Mutational analysis of a nanobody against a copper chaperone

The target was a copper chaperone from a Spirochaetaceae bacterium.

Target sequence, possibly a single domain of the protein: MGLFAKKKSRMLLTVPEMSCGHCEAKIQTLLGALPQVKEVKADSKSKIATLTLEQDAEPSLESISEALSGSGYSAQPKA

Starting nanobody, numbered sequentially along the chain like the target: QVQLQQSGGGLVQAGGSLRLSCAASGRTSSIYAIGWFRQAPGKEREFVGGILFRGGITTYADSVRGRFTISRDDAKATVYLQMNSLKPEDTAVYYCATVGLDPSTGFGSVERIWGQGTQVTVSS

Co-folded model of the target and the binder:
């Protein structure tokens, strides 16, 4: 196996309701609490949230939707 | 404000089963999710599985899927990791971890709180 044993996965989500810095912080908090997620960078200009994941640990769309449930934000995978 | 106390673990023969417990105390209403992680000697800590309290959604690493099951007891604020069909490569220190949210603001600190760890040893 190669010298690069560390594997980082990223997942990009569109969050259309993300309009300001308060939205960014809220989304980072809610999605960052998922056990599979190391870090969240939310950008209200592009309306994209970028999730840095634990190695080989991808959250399901169901768990992402539940994490945002009741918040007024929704997320869809960015193709 | 949240403390995690782990119990369970020990020595078991390959093919056996163990159940680990992760009991939360303090501001347990702020617990959003609990994840299980493990670290074998000389290796990086790796994700094992997790549970999202809203909706009860569980996820598992590929290496344990079908053998490990996460459940919870809301009345006791406790999460369990049931480990079946154990293999020597499952030998590690197991940790539970969570993120606390501040319910008064709907906005919380994203800071992980870790249990103290428990040793699981699977002999061949």

Every structure and binding outcome reported here came from computation rather than experiment.

1. The first variant changed arginine 112 to tyrosine in the binder's CDR3. Arg112 had hydrogen-bonded to the backbone of target Pro35 and Val37 and formed a salt bridge with target Glu54. With the starting design as the incumbent, or best design so far, the mutation lowered predicted affinity. No reliable pose emerged, but tyrosine lacks the charge and multiple hydrogen-bond donors that probably suited this site.

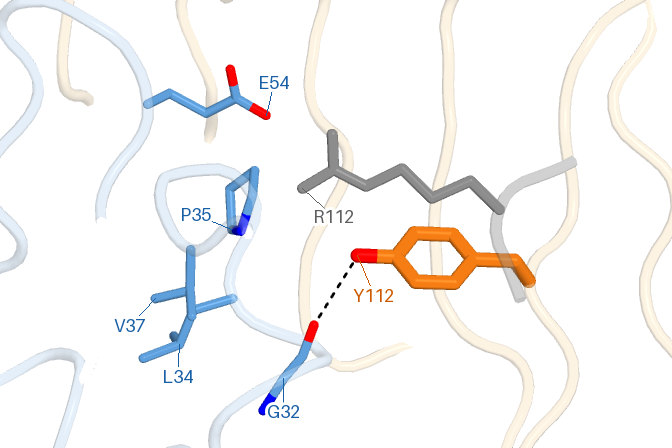
Arginine 112 to tyrosine near target Pro35, Val37 and Glu54, with the old side chain gray, the new one orange and target residues blue. Only one of the repeated predictions is pictured each time, with dashes for its possible hydrogen bonds; the text counts only contacts that most of the models share.

2. Tyrosine 32 to glutamate in CDR1 was paired with threonine 59 to leucine in CDR2. Tyr32 had rested on target Ala33 and Ala67, hydrogen-bonding to the latter's backbone, while Thr59 had hydrogen-bonded to target Gln36. Modeling suggested that the binder lost affinity. Its placement was uncertain, and although a charge beside alanines was plausibly unfavorable, neither mutation could be blamed individually.

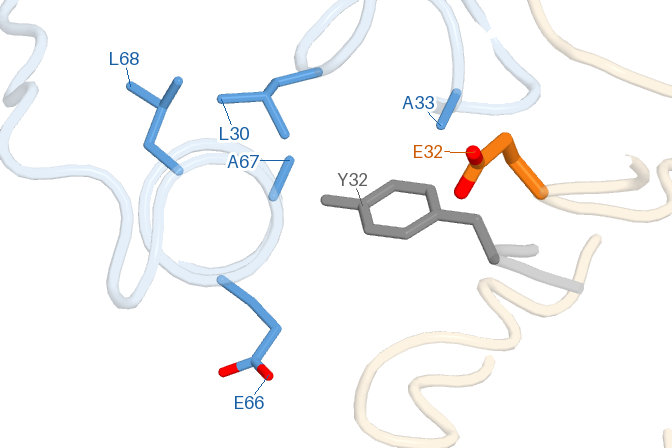
Tyrosine 32 to glutamate near target Ala33, Glu66 and Ala67.

3. Alanine 33 to serine altered a CDR1 residue that lay against target Pro35. Relative to the incumbent, predicted binding improved, and the mutation was carried forward. Ser33 kept the proline contact and added a hydrogen bond to the backbone of target Ala33. This bond apparently outweighed the loss of binder Thr59's hydrogen bond and some packing by binder Leu52.

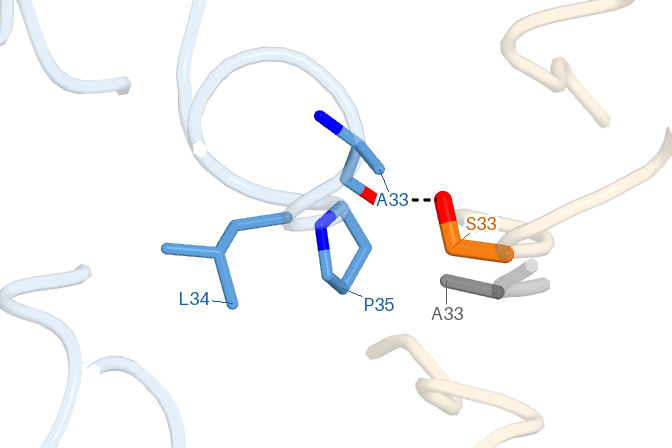
Alanine 33 to serine beside target Ala33, Leu34 and Pro35.

4. Valine 110 to isoleucine and arginine 112 to serine were introduced together in CDR3. Val110 had no consistent target contact in the incumbent, whereas Arg112 still engaged target Pro35, Val37 and Glu54. According to the prediction, this variant bound far worse. It could not be placed reliably. Losing the long, charged arginine was the likelier cause, although the mutations were not separated.

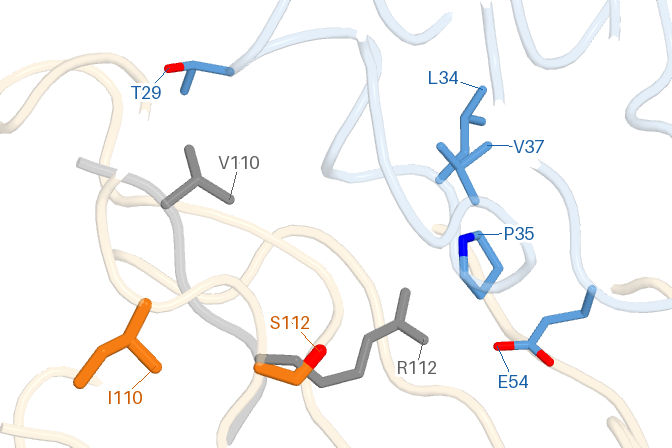
Valine 110 to isoleucine and arginine 112 to serine, superposed on the incumbent's pose near target Thr29, Pro35, Val37 and Glu54.

5. Glycine 50 to phenylalanine changed a CDR2 position that only grazed target Pro35. Against the incumbent, the mutation sharply lowered predicted affinity. No dependable pose was found, and there was probably too little room for an aromatic ring.

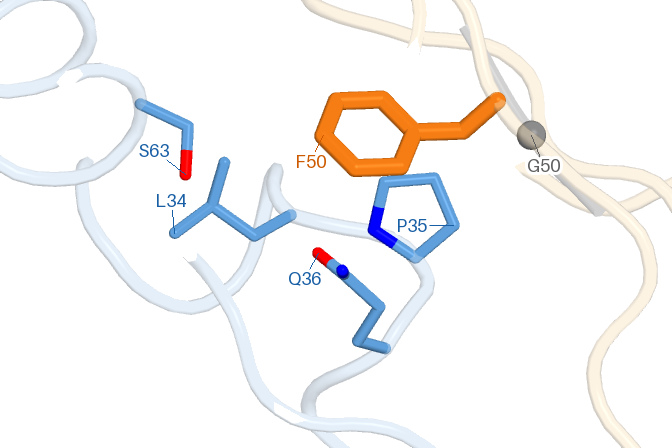
Glycine 50 to phenylalanine near target Leu34, Pro35 and Gln36.

6. Tyrosine 32 to asparagine was combined with leucine 52 to histidine in CDR2. The original residues had contacted target Ala33 and Glu66, respectively. Modeling suggested that affinity fell. Asn32 still touched target Ala33, while His52 lay against target Leu34 and Ala67 instead of Glu66. More polar side chains may have suited this largely nonpolar patch poorly, but their separate effects were unresolved.

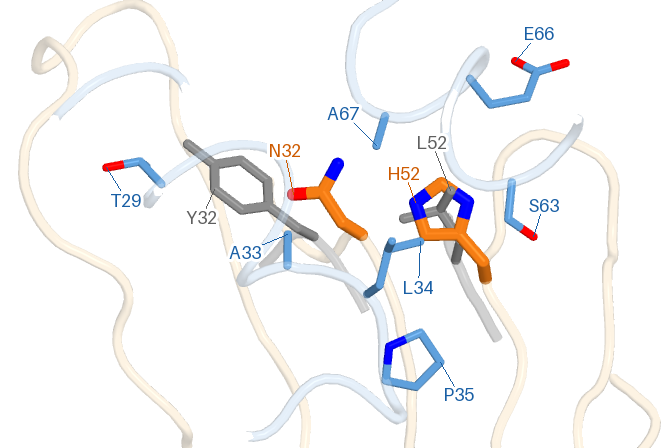
Tyrosine 32 to asparagine and leucine 52 to histidine near target Ala33, Leu34, Glu66 and Ala67.

7. Glycine 35 to proline in CDR1 accompanied isoleucine 57 to proline in CDR2. Gly35 had just brushed target Pro35, and Ile57 had covered Glu62, Ser63 and Glu66 on a target helix. Predicted binding deteriorated severely relative to the incumbent. The pose was unresolved. Proline restricts the backbone and lacks an amide hydrogen, so either mutation might have distorted the binding face.

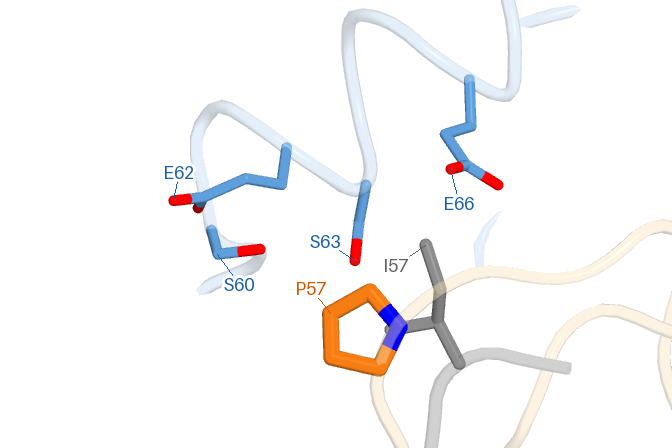
Isoleucine 57 to proline beside target Glu62, Ser63 and Glu66.

8. Valine 110 to serine replaced a CDR3 side chain without persistent target contacts. The variant was predicted to bind about as well as the incumbent, which was retained. Ser110 likewise made no lasting contact, suggesting that valine had contributed little.

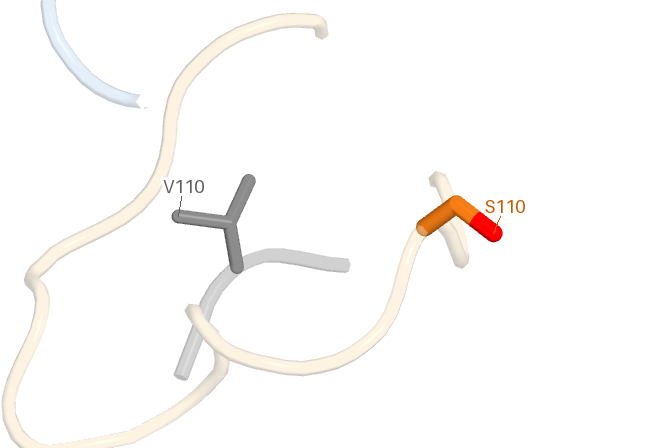
Valine 110 to serine, with the incumbent superposed on the variant's pose and no target residue close enough to draw.

9. Glycine 50 to alanine added a methyl group where the binder skimmed target Pro35. With the incumbent as the baseline, this lowered predicted affinity. Ala50 packed against the proline, but binder Phe47 lost its packing with target Pro35 and Glu54, despite gaining a backbone hydrogen bond to target Gln55. Binder Glu46 also came near the like-charged target Asp56. Even a methyl group apparently shifted the fit, consistent with the phenylalanine result.

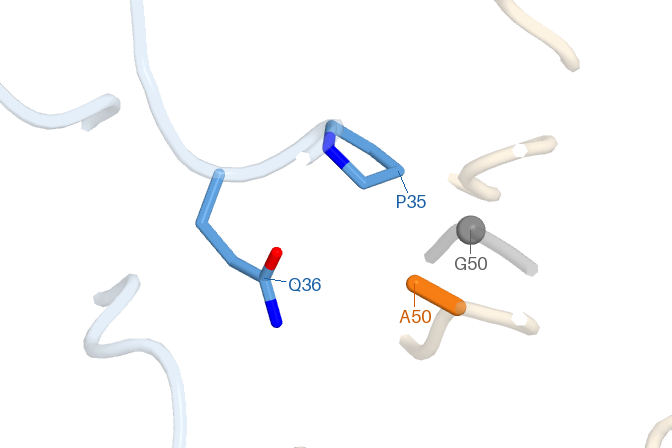
Glycine 50 to alanine beside target Pro35 and Gln36.

10. Isoleucine 34 to leucine in CDR1 was paired with valine 110 to leucine. Ile34 had made only marginal contact with target Pro35, and Val110 no stable contact. Modeling suggested a large gain in affinity, and this variant became the incumbent. Leu34 remained peripheral, whereas Leu110 packed against Thr29 and Gly32 on a target helix. Leucine's longer reach may have covered the surface left open by that glycine, although neither mutation was tested alone.

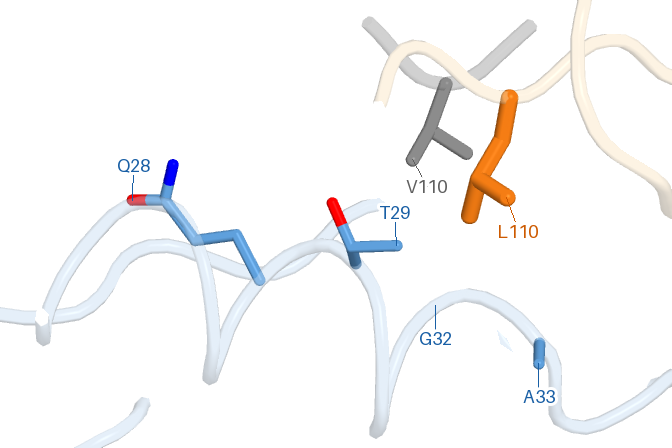
Valine 110 to leucine near target Gln28, Thr29, Gly32 and Ala33.

11. Glycine 35 to lysine placed a long, charged side chain where the binder had scarcely met target Pro35. Relative to the incumbent, predicted binding deteriorated. Lys35 packed on the proline, hydrogen-bonded to the backbone of target Val37 and formed a salt bridge with target Glu54. However, binder Arg112 lost its hydrogen bonds to the target backbone, and binder Arg45 its salt bridge with target Glu54. Lysine seemingly competed for partners that the arginines already served better.

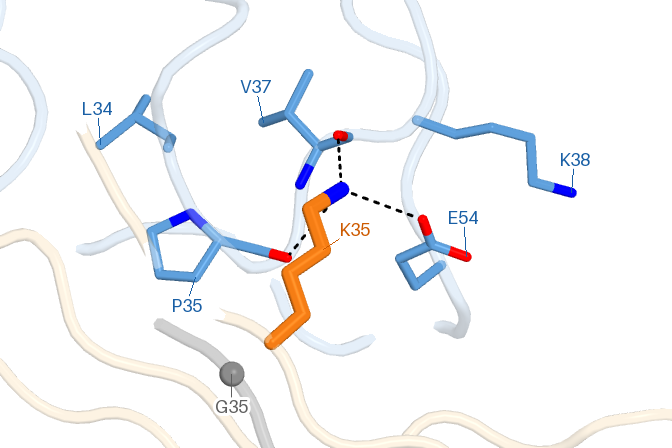
Glycine 35 to lysine near target Pro35, Val37 and Glu54.

12. Leucine 34 to methionine revisited a CDR1 residue in glancing contact with target Pro35. According to the prediction, the variant bound much like the incumbent, so leucine was kept. Met34 was equally peripheral, suggesting that either hydrophobic side chain could serve.

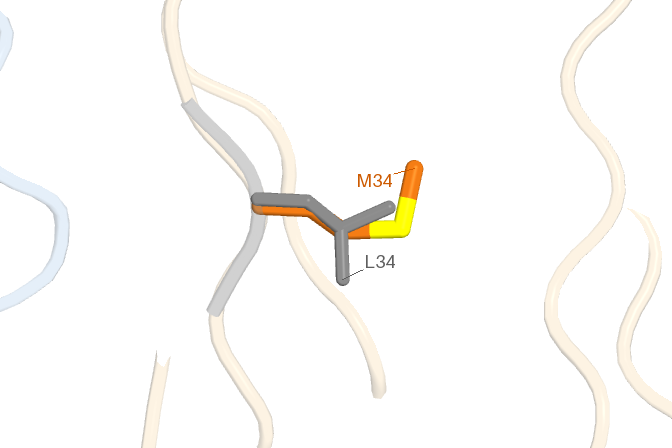
Leucine 34 to methionine, with no target residue close enough to draw.

13. Threonine 59 to methionine changed a CDR2 residue that now only lightly touched target Gln36 and Glu58. The mutation raised predicted affinity over the incumbent and was carried forward. Met59 packed against target Pro35, although binder Arg54 lost its packing on target Glu66. The long, flexible, nonpolar side chain probably reached the proline ring more readily than threonine could.

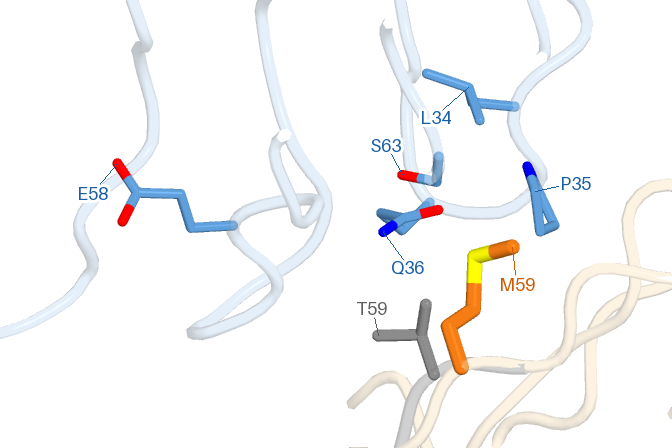
Threonine 59 to methionine near target Pro35, Gln36 and Glu58.

14. Serine 33 to glycine removed the CDR1 side chain at a position that hydrogen-bonded to the backbone of target Ala33 and contacted target Pro35. Modeling suggested a substantial loss of affinity. No trustworthy pose remained. Together with the alanine comparison, this implied that both the hydroxyl and modest packing mattered.

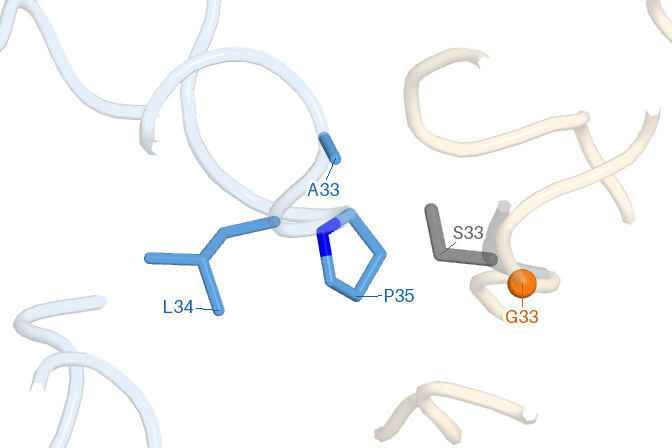
Serine 33 to glycine, superposed on the incumbent's pose beside target Ala33, Leu34 and Pro35.

15. Arginine 54 to isoleucine in CDR2 was combined with arginine 112 to valine. Arg54 had hydrogen-bonded to the backbone of target Glu66 and Ala67, and Arg112 to that of target Pro35 and Val37. Predicted binding deteriorated markedly relative to the incumbent. The complex could not be modeled confidently. Neither new side chain can donate hydrogen bonds, a plausible explanation that left each mutation's share unknown.

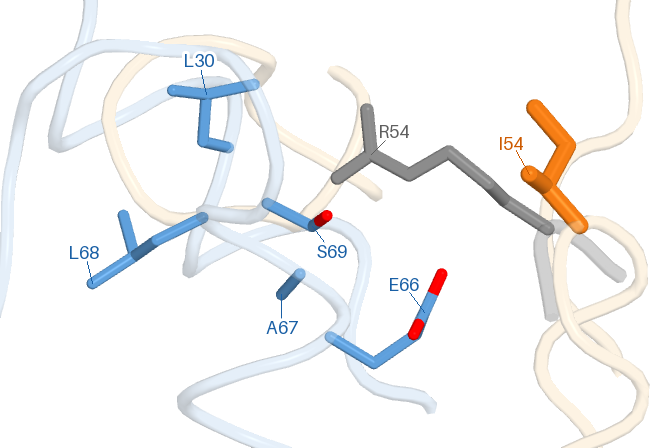
Arginine 54 to isoleucine, superposed on the incumbent's pose near target Glu66, Ala67 and Ser69.

16. Arginine 112 to tyrosine was tested again, now in an incumbent whose Arg112 hydrogen-bonded to the backbone of target Pro35 and Val37. The variant was predicted to bind far worse. Tyr112 bonded instead to the backbone of target Gly32. Binder Gly108 lost its backbone hydrogen bond to target Thr29, and binder Leu52 shifted from target Ala33 and Ala67 to Leu34. Arginine thus appeared to hold the wider interface in register.

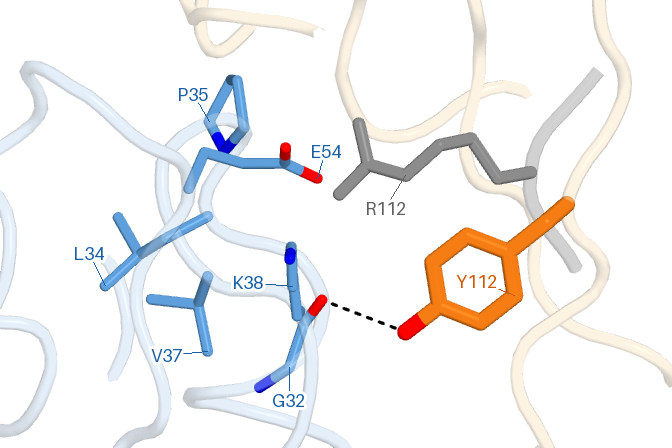
Arginine 112 to tyrosine near target Gly32, Pro35, Val37 and Glu54.

The best design overall was variant 13, which carried alanine 33 to serine, isoleucine 34 to leucine, threonine 59 to methionine and valine 110 to leucine. Its interface was modeled confidently, and it was predicted to bind far better than the starting nanobody.

Final sequence: QVQLQQSGGGLVQAGGSLRLSCAASGRTSSIYSLGWFRQAPGKEREFVGGILFRGGITMYADSVRGRFTISRDDAKATVYLQMNSLKPEDTAVYYCATVGLDPSTGFGSLERIWGQGTQVTVSS

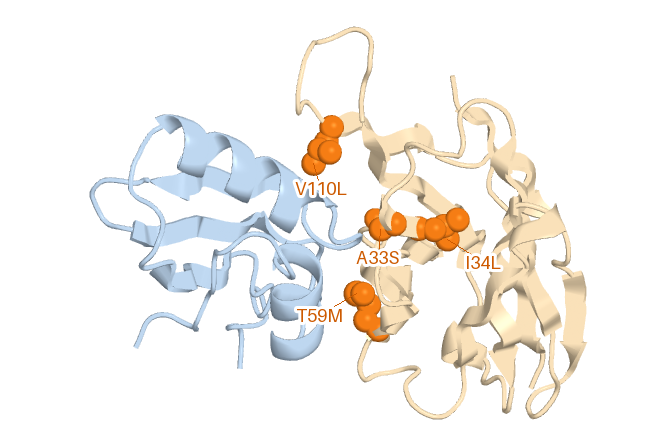
The final complex, with the target pale blue, the binder pale orange and side chains that differ from the start shown as orange spheres.

The predictions favored a binder that surrounded target Pro35 with nonpolar groups and hydrogen-bonded to the nearby backbone. On the binder, this meant a small hydroxyl-bearing serine at 33, a flexible methionine at 59 beside framework Phe47, and arginine at 112, which was replaced only in variants that fared worse. Leucine at 110, introduced alongside leucine at 34, covered target Thr29 and Gly32. Binder Tyr32, Leu52 and Ile57 supplied packing on the target helices, Arg54 bonded to the target backbone, and Arg45 paired with target Glu54, though none of these was tested alone.

The predictions disfavored adding a side chain at binder Gly50, removing the one at 33, or introducing a competing positive charge at 35. Paired mutations also argued, less conclusively, against prolines at 35 and 57 and more polar residues at 32 and 52. New contacts were no advantage in the models when they displaced those of Arg112 or Phe47.